Client: The target is the putative exodeoxyribonuclease VII small subunit from Pseudomonas.

Target sequence: MSSDVRATYEENAAFIKATVERLERGEVSIDELESIAAQMSQSFQFCQDRLAKTRQVVAETMKQAAPASDC

Starting nanobody, numbered sequentially: QVQLQESGGGLVQPGGSLRLSCAASGDLSGLIMMGWYRQSPGKQRELVATIFNGGFVIHVYSVKGRFTISRENAKNAWYLQMNSLKPEDTGVYYCHAAFSGSRGSWGQGTQVTVSS

Computed backbone of the complex, before any changes:
Amino acid sequence: MSSDVRATYEENAAFIKATVERLERGEVSIDELESIAAQMSQSFQFCQDRLAKTRQVVAETMKQAAPASDC
Amino acid sequence: QVQLQESGGGLVQPGGSLRLSCAASGDLSGLIMMGWYRQSPGKQRELVATIFNGGFVIHVYSVKGRFTISRENAKNAWYLQMNSLKPEDTGVYYCHAAFSGSRGSWGQGTQVTVSS
């Protein structure tokens, strides 16, 4: 179904962490620069969208299941 | 068609400070990352610090704690505050803008020389 390289929050978070470590070590060539920027931007967006969606789902679930979800 | 102009370079003594500026003109639609790079004599151009459009900042280990990248949203400007400068920081400093779906842009560079 998905053609994305990183399909889950955990995969995107791991990619971000690993890529941050590469960047901090200066281990990115000029030839990779724009690809790295694009991939990091995509992973940031994926994680932000997943968190926003999760917050929305939790809020709606608590409204519908207020007596039960508190337990 | 984004044009970048660096400024603020110069000659300073070890331990000194400089603030580099990168001013952008043109259409910044699709901007995803700004970065500062440097080219020391005899070496290839290397990353110094980068800031993503959402504000996430990365500094390479050799400058962490001494340099700070920042942005001024109202002026389409980015800065590199350089403190505790060392002779090893000598080089030409470039800013770079990366865009979604198009080729990024480089500035022309500003010389930083740290010498006693």
């Amino acid at each position: 179904m998905s053609s994305d390289v990183r399909a889950t929050y955990e995969e995107n978070a791991a990619f971000i962490k690993a890529t941050v470590e590469r960047l901090e070590r200066g281990e990115v060539s000029i030839d990779e620069l724009e690809s790295i920027a694009a991939q990091m931007s995509q992973s940031f967006q994926f994680c932000q969208d997943r968190l926003a969606k999760t917050r929305q789902v939790v809020a709606e679930t608590m409204k519908q299941a207020a007596p039960a979800s508190d337990c | 068609q984004v044009q970048l102009q660096e400024s603020g370079g110069g000659l300073v003594q070890p331990g000194g400070s400089l603030r580099l500026s990168c001013a952008a003109s043109g259409d910044l639609s699709g901007l995803i990352m700004m970065g500062w790079y440097r080219q020391s004599p005899g070496k290839q151009r290397e990353l110094v610090a980068t800031i993503f459009n959402g504000g996430f900042v990365i500094h390479v280990y050799s400058v962490k704690g001494r340099f700070t990248i920042s942005r001024e949203n109202a002026k389409n400007a980015w800065y590199l505050q350089m403190n505790s400068l060392k002779p090893e920081d000598t080089g030409v400093y470039y800013c770079h803008a990366a865009f979604s779906g198009s080729r990024g842009s480089w500035g022309q560079g500003t010389q930083v020389t740290v010498s006693s």

Consultant: All structures and binding effects here are computed estimates, untested by experiment.

Client: What does p.Phe56Met + p.Gly104Arg do to the nanobody?

Consultant: The modelled interaction gets weaker. In CDR2, Phe56 lies against target Val20 and Phe44; methionine keeps Phe44 but trades Val20 for Met40. In CDR3, Arg104 replaces glycine's backbone hydrogen bond to target Glu34 with salt bridges to Asp31 and Glu34. Those charge pairs apparently fail to offset the altered packing, and the starting design remains the parent.

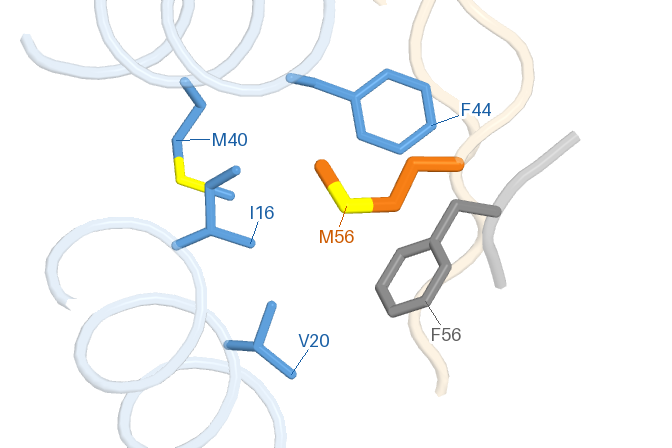
Replacement p.Phe56Met, old side chain gray and new orange, with target Ile16, Val20, Met40 and Phe44 in blue. Each close-up shows one of several predicted models, with close polar atoms joined by dashes; the text goes by what most predictions agree on, which may be fewer bonds.

Client: And p.Ile58Leu + p.Ser102Phe + p.Gly104Arg?

Consultant: This design is predicted to bind far worse. The parent's Ile58, in CDR2, rests on target Val20, Leu23 and Glu24, while its Ser102 grazes Glu34. The new complex is too uncertain for its contacts to explain the loss.

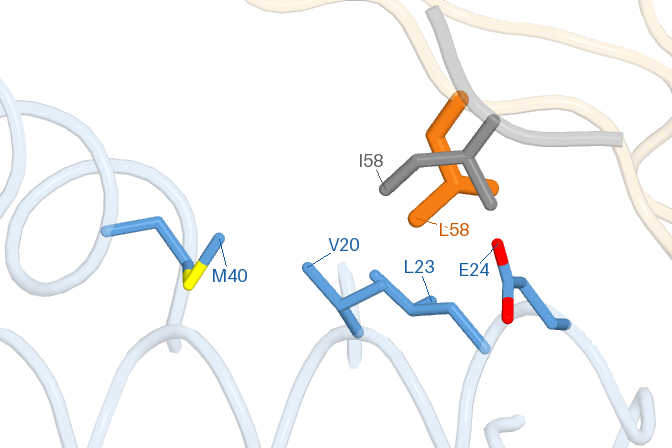
Replacement p.Ile58Leu with target Val20, Leu23, Glu24 and Met40.

Client: How about p.Leu31Ala + p.Ala98Ile?

Consultant: Predicted binding improves, making this the parent. In CDR3, Ala98 hardly reaches target Ala37, whereas isoleucine fits against Leu33, Glu34 and Ala37. Binder position 31, in CDR1, makes no lasting contact either way. The larger hydrophobic side chain at 98 is therefore the likelier cause, even though binder His96 loses its hydrogen bond to target Glu34.

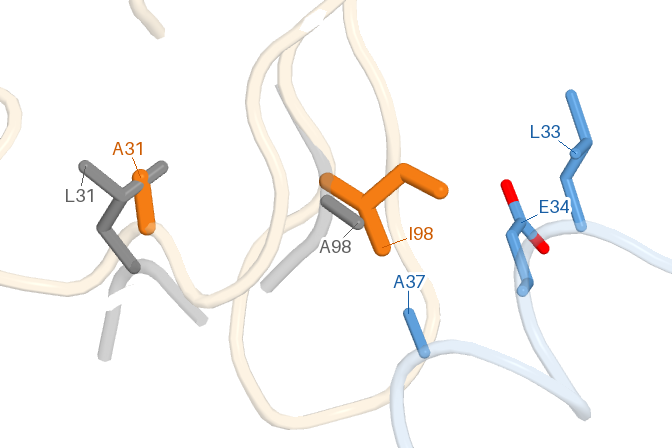
Replacements p.Ala98Ile and p.Leu31Ala with target Leu33, Glu34 and Ala37.

Client: What happens with p.Ile98Asp + p.Gly104Ser?

Consultant: The modelled interaction gets much weaker. Asp98 gives up target Leu33 and Ala37 and touches only Glu34, whose negative charge probably repels it. Binder Ser104 also loses the backbone hydrogen bond that glycine makes to that glutamate.

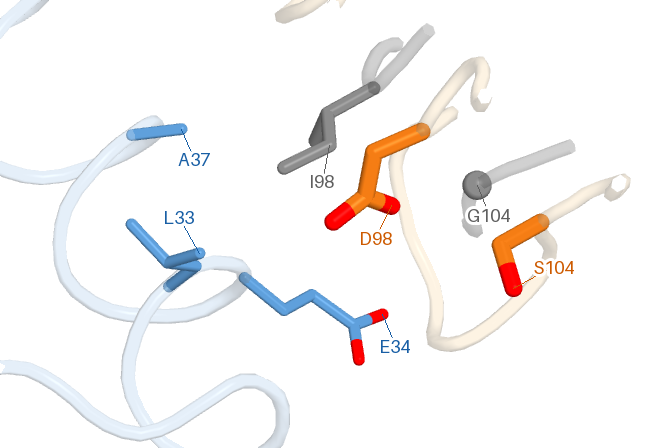
Replacements p.Ile98Asp and p.Gly104Ser with target Leu33, Glu34 and Ala37.

Client: And p.Phe52Tyr + p.Ile58Val + p.Ile98Phe?

Consultant: It is predicted to bind worse. In CDR2, Phe52 spans target Leu23, Met40 and Phe44, while tyrosine meets only Ala37 and Met40. The shorter Val58 lets go of target Glu24, and Phe98 exchanges target Leu33 for Ala38. Losing contact with both leucines may matter, but the three effects cannot be separated.

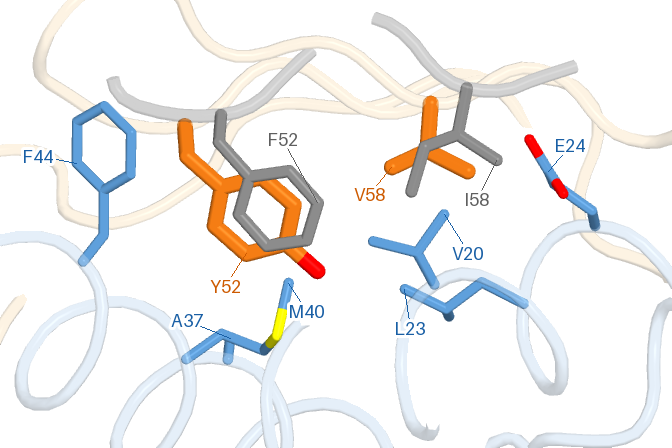
Replacements p.Phe52Tyr and p.Ile58Val with target Val20, Leu23, Glu24, Ala37, Met40 and Phe44.

Client: What about p.Ile98Arg + p.Ser102Asn + p.Gly104Asp?

Consultant: Predicted binding is far worse. No reliable arrangement of the complex emerges, so any explanation is tentative. The design removes the hydrophobic Ile98 and puts an acid at binder position 104, which in the parent adjoins target Glu34.

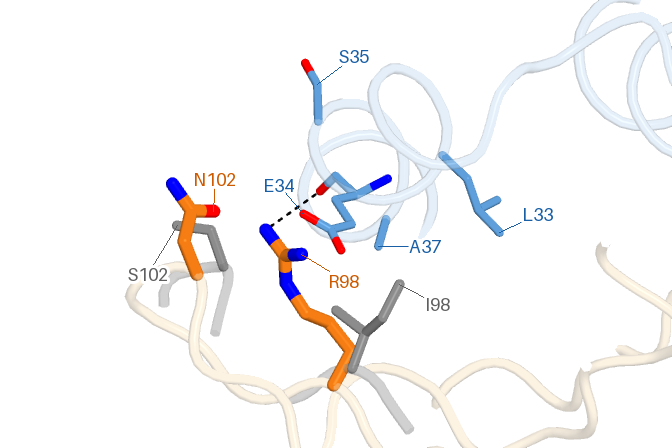
Replacements p.Ile98Arg and p.Ser102Asn with target Leu33, Glu34, Ser35 and Ala37.

Client: How does p.Met33Leu + p.Gly104Ser fare?

Consultant: The modelled interaction weakens. In CDR1, leucine keeps methionine's contact with target Ala37 and adds target Leu33, while binder Ser104 still hydrogen-bonds to Glu34. However, binder Tyr37 loses target Leu33 and binder Phe52 loses target Leu23, so the local gain may come at the expense of neighboring packing.

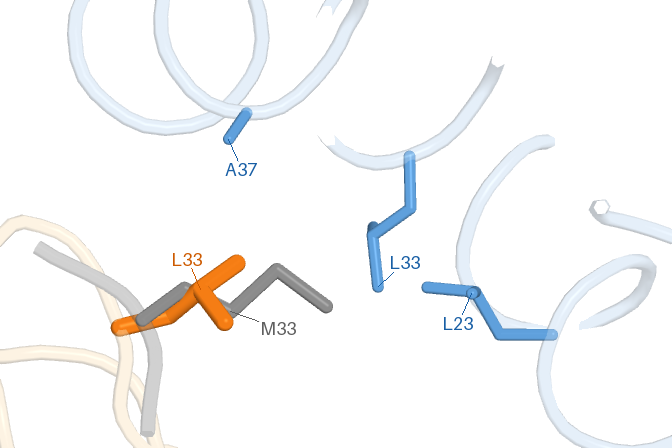
Replacement p.Met33Leu with target Leu23, Leu33 and Ala37.

Client: And p.Gly54Phe + p.Phe56Leu?

Consultant: This one is predicted to bind better and becomes the parent. Gly54, in CDR2, offers no steady contact, but phenylalanine covers Met40, Ser41 and Phe44 on a target helix. Binder Leu56 only brushes target Val20 and Met40, and binder Phe52 releases Phe44. The new ring seems to take over this largely hydrophobic patch. Framework Leu47 also gains target Val28.

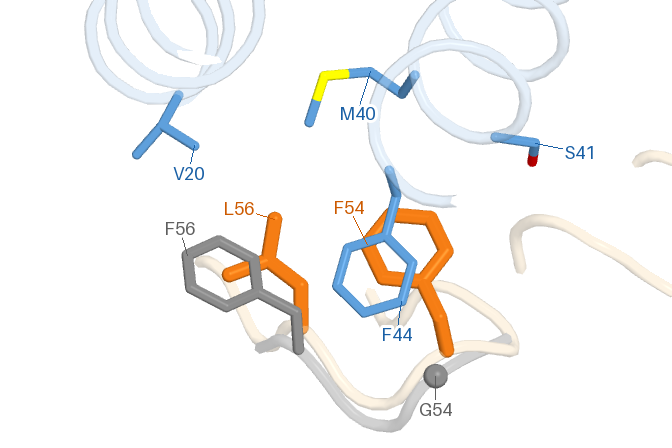
Replacements p.Phe56Leu and p.Gly54Phe with target Val20, Met40, Ser41 and Phe44.

Client: What of p.Ile32Leu + p.Ile58Val?

Consultant: Predicted binding stays about level, so the parent stands. In CDR1, Leu32 touches target Ala37 as isoleucine does, and Val58 here retains target Val20, Leu23 and Glu24. The backbone hydrogen bond to target Glu34 shifts from binder Gly104 to Ser102. These conservative replacements appear tolerated.

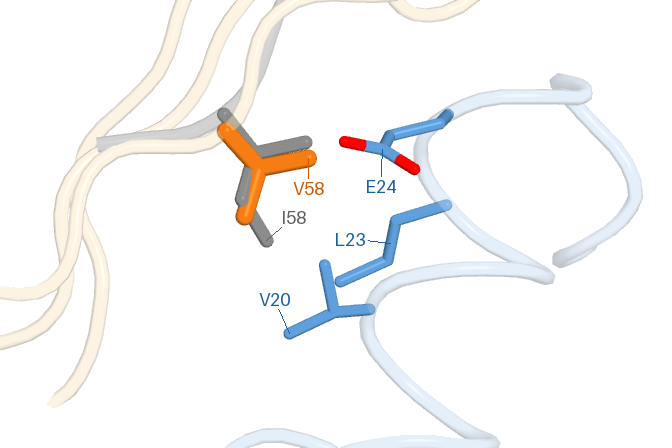
Replacement p.Ile58Val with target Val20, Leu23 and Glu24.

Client: And p.Ile32Thr + p.Gly104Ser?

Consultant: The modelled interaction is essentially unchanged. The smaller, polar Thr32 only skims target Ala37 and Ser41, and Ser104 no longer hydrogen-bonds to target Glu34. Neither original contact seems essential in this parent.

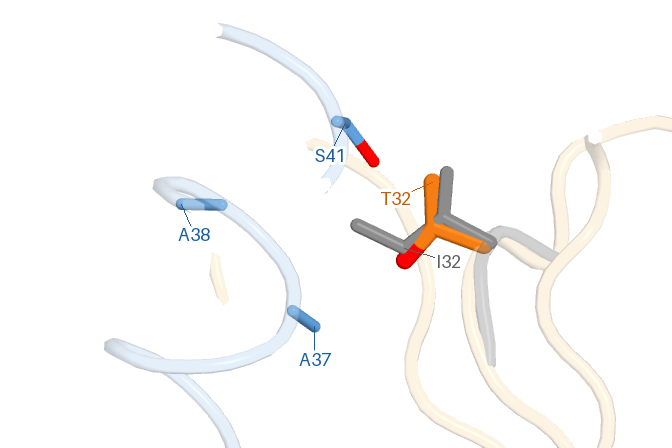
Replacement p.Ile32Thr with target Ala37, Ala38 and Ser41.

Client: What comes of p.Phe54Met + p.Ser102Gly?

Consultant: It is predicted to bind about as well as the parent, which stays. Met54 keeps target Phe44 but drops Met40 and Ser41, and Gly102, like serine, hardly meets target Glu34. A long hydrophobic side chain may substitute adequately for the ring.

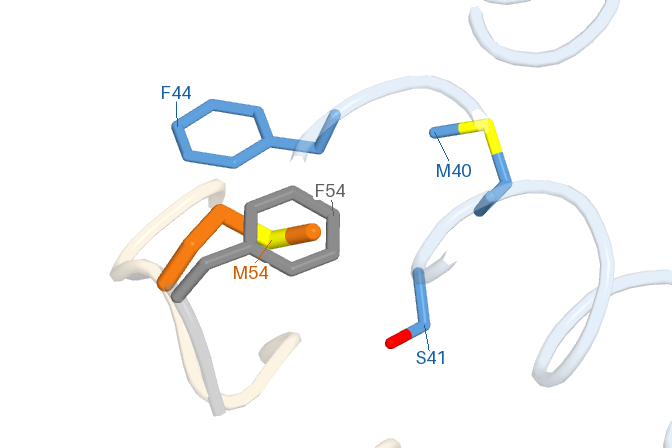
Replacement p.Phe54Met with target Met40, Ser41 and Phe44.

Client: How about p.Ile32Val + p.Phe52Leu?

Consultant: The modelled interaction gets weaker. Leu52 holds target Met40 but no longer reaches Leu23, and Val32 loosens its contact with target Ala37. Since position 32 accepts even threonine, losing the ring that bridges two hydrophobic target residues is the more plausible cause.

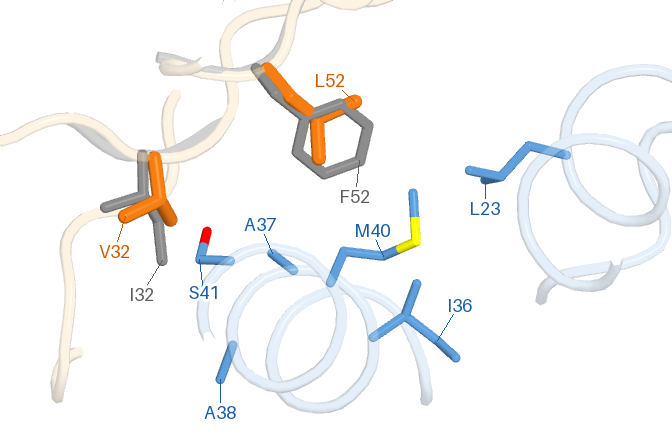
Replacements p.Phe52Leu and p.Ile32Val with target Leu23, Ile36, Ala37, Ala38, Met40 and Ser41.

Client: And p.Phe54Val + p.Ile58Asn?

Consultant: Predicted binding falls sharply. Val54 retains only target Phe44, and Asn58 only target Leu23, abandoning Val20 and Glu24. Methionine at 54 gives up the same contacts with little effect, which casts suspicion on the polar amide at 58, though valine's short reach may contribute.

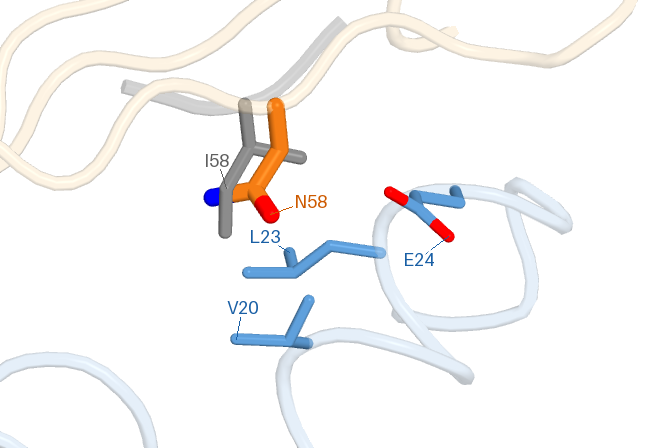
Replacement p.Ile58Asn with target Val20, Leu23 and Glu24.

Client: What does p.Phe52His + p.Phe54Val + p.His96Ile do?

Consultant: It is predicted to bind much worse. His52 forms hydrogen bonds to target Ser41 and the Ala37 backbone, but loses Leu23. Val54 again touches only target Phe44, and Ile96 merely grazes target Leu33, where histidine sits firmly. The added polar bonds seem a poor exchange for hydrophobic coverage.

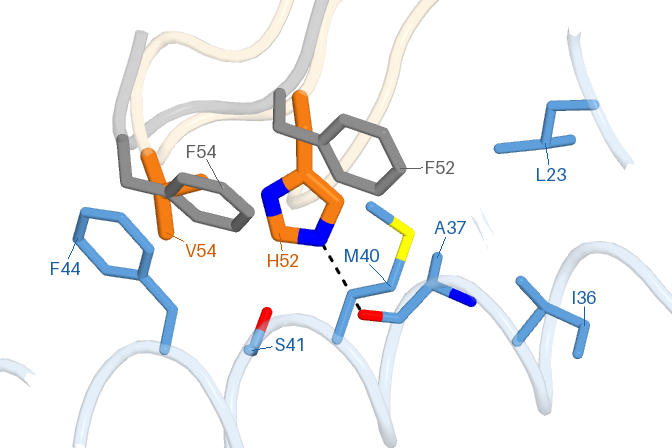
Replacements p.Phe52His and p.Phe54Val with target Leu23, Ile36, Ala37, Met40, Ser41 and Phe44.

Client: And p.Phe54Asn + p.Ile58Lys?

Consultant: The modelled interaction is weaker. Lys58 gains a salt bridge to target Glu24 and keeps Val20, but loses Leu23, while Asn54 contacts only target Phe44. Lysine's long carbon chain may partly imitate isoleucine, yet both replacements bring polar groups onto mostly hydrophobic surface.

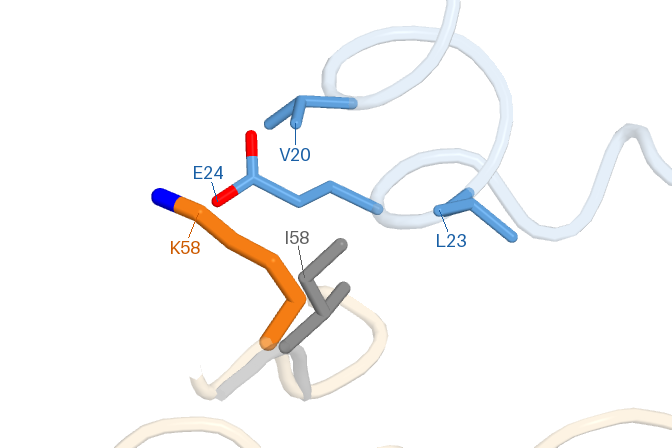
Replacement p.Ile58Lys with target Val20, Leu23 and Glu24.

Client: What about p.Ile32Val + p.Arg103His?

Consultant: Predicted binding holds roughly steady, and the parent is kept. Val32 maintains contact with target Ala37. In CDR3, Arg103 leans against target Glu34, and histidine hydrogen-bonds to it instead. Valine's tolerance here further implicates Leu52 in the earlier loss.

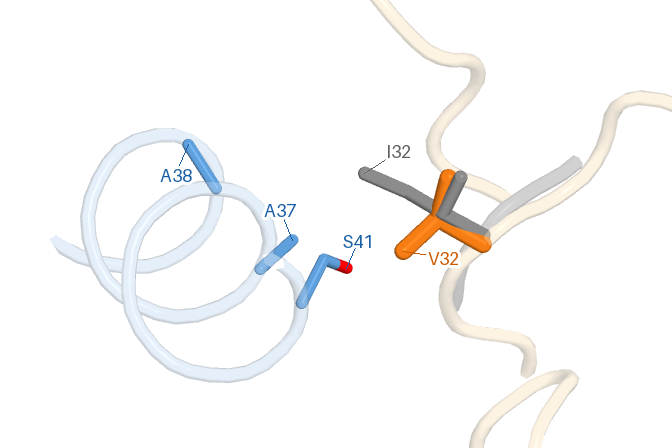
Replacement p.Ile32Val with target Ala37, Ala38 and Ser41.

Client: And p.Ile98Arg + p.Arg103His?

Consultant: The modelled interaction becomes far weaker. Arg98 makes a salt bridge to target Glu34 but surrenders Leu33 and Ala37, and His103 scarcely reaches the glutamate. With His103 tolerated in the previous design, Arg98 is the likely cause: charge pairing apparently cannot replace isoleucine's hydrophobic fit.

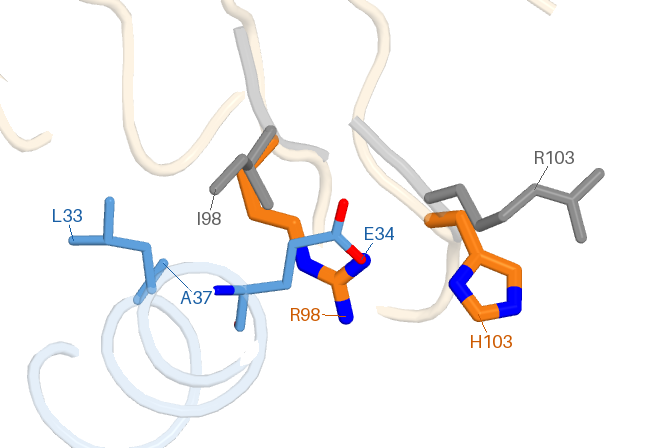
Replacements p.Ile98Arg and p.Arg103His with target Leu33, Glu34 and Ala37.

Client: How does p.Ile32Leu + p.Asn53Gly + p.Leu56Arg fare?

Consultant: It is predicted to bind better and takes over as parent. Arg56 settles against target Val20, which leucine only brushes, and Leu32 keeps target Ala37. Binder position 53 has no steady contact before or after, but glycine might let CDR2 adjust, as neighboring Phe52 gains target Ile36. No single replacement can take the credit.

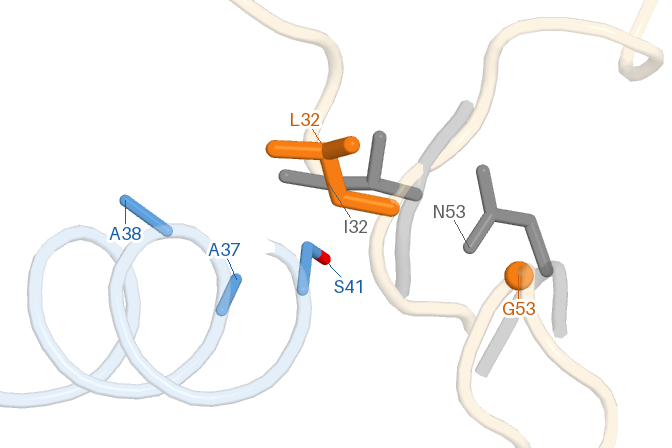
Replacements p.Ile32Leu and p.Asn53Gly with target Ala37, Ala38 and Ser41.

Client: And p.Gly30Ser + p.Val57Glu?

Consultant: The modelled interaction is much the same, so the parent stays. Neither binder position, in CDR1 and CDR2 respectively, engages the target steadily before or after. Binder Met33 picks up target Ile36 without evident benefit.

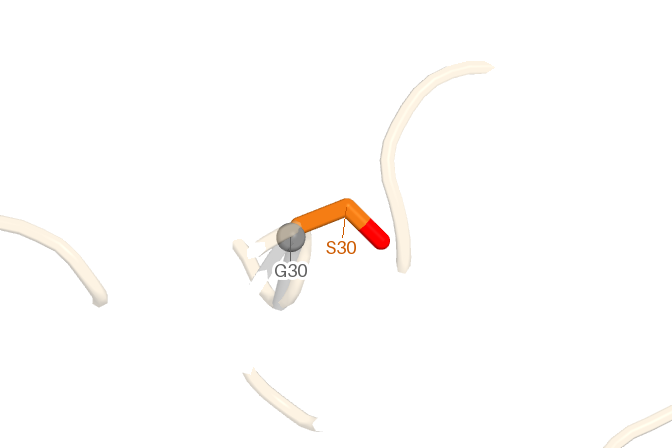
Replacement p.Gly30Ser, with no target residue close enough to be drawn.

Client: Which design is best overall?

Consultant: The last parent, which is predicted to bind far better than the start, with a confidently modelled interface. It carries p.Leu31Ala + p.Ile32Leu + p.Asn53Gly + p.Gly54Phe + p.Phe56Arg + p.Ala98Ile.

Final sequence: QVQLQESGGGLVQPGGSLRLSCAASGDLSGALMMGWYRQSPGKQRELVATIFGFGRVIHVYSVKGRFTISRENAKNAWYLQMNSLKPEDTGVYYCHAIFSGSRGSWGQGTQVTVSS

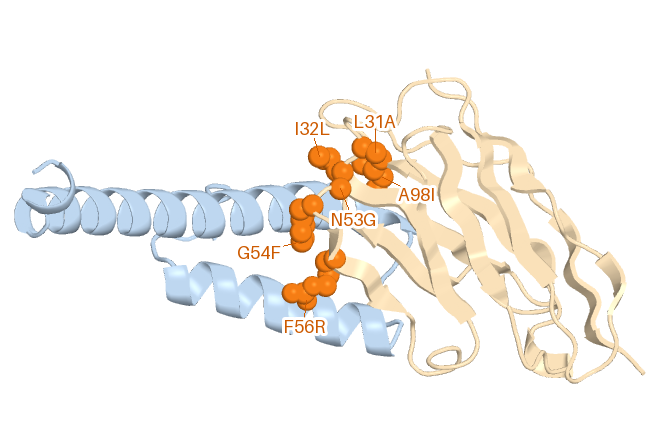
The whole final complex, target pale blue and binder pale orange, with side chains that differ from the start as orange spheres.

Client: What does this target want from a binder?

Consultant: The predictions favor hydrophobic coverage of its helices. That means binder Phe52 across target Leu23, Ile36 and Met40; phenylalanine or methionine at 54 against target Phe44; isoleucine, or possibly valine, at 58 against target Val20 and Leu23; and Ile98 on target Leu33 and Ala37.

Polar contacts accompany this packing in the final model: framework Tyr61 and Lys64 engage target Glu24, while binder Arg103 and the Gly104 backbone engage target Glu34. Binder position 32 accepts several side chains, and 56 can carry arginine.

The predictions argue against either charge at binder position 98 and, less directly, against replacing Phe52 or putting short or polar side chains at 54 and polar ones at 58. Above all, they disfavor giving up hydrophobic packing to gain a salt bridge or hydrogen bond.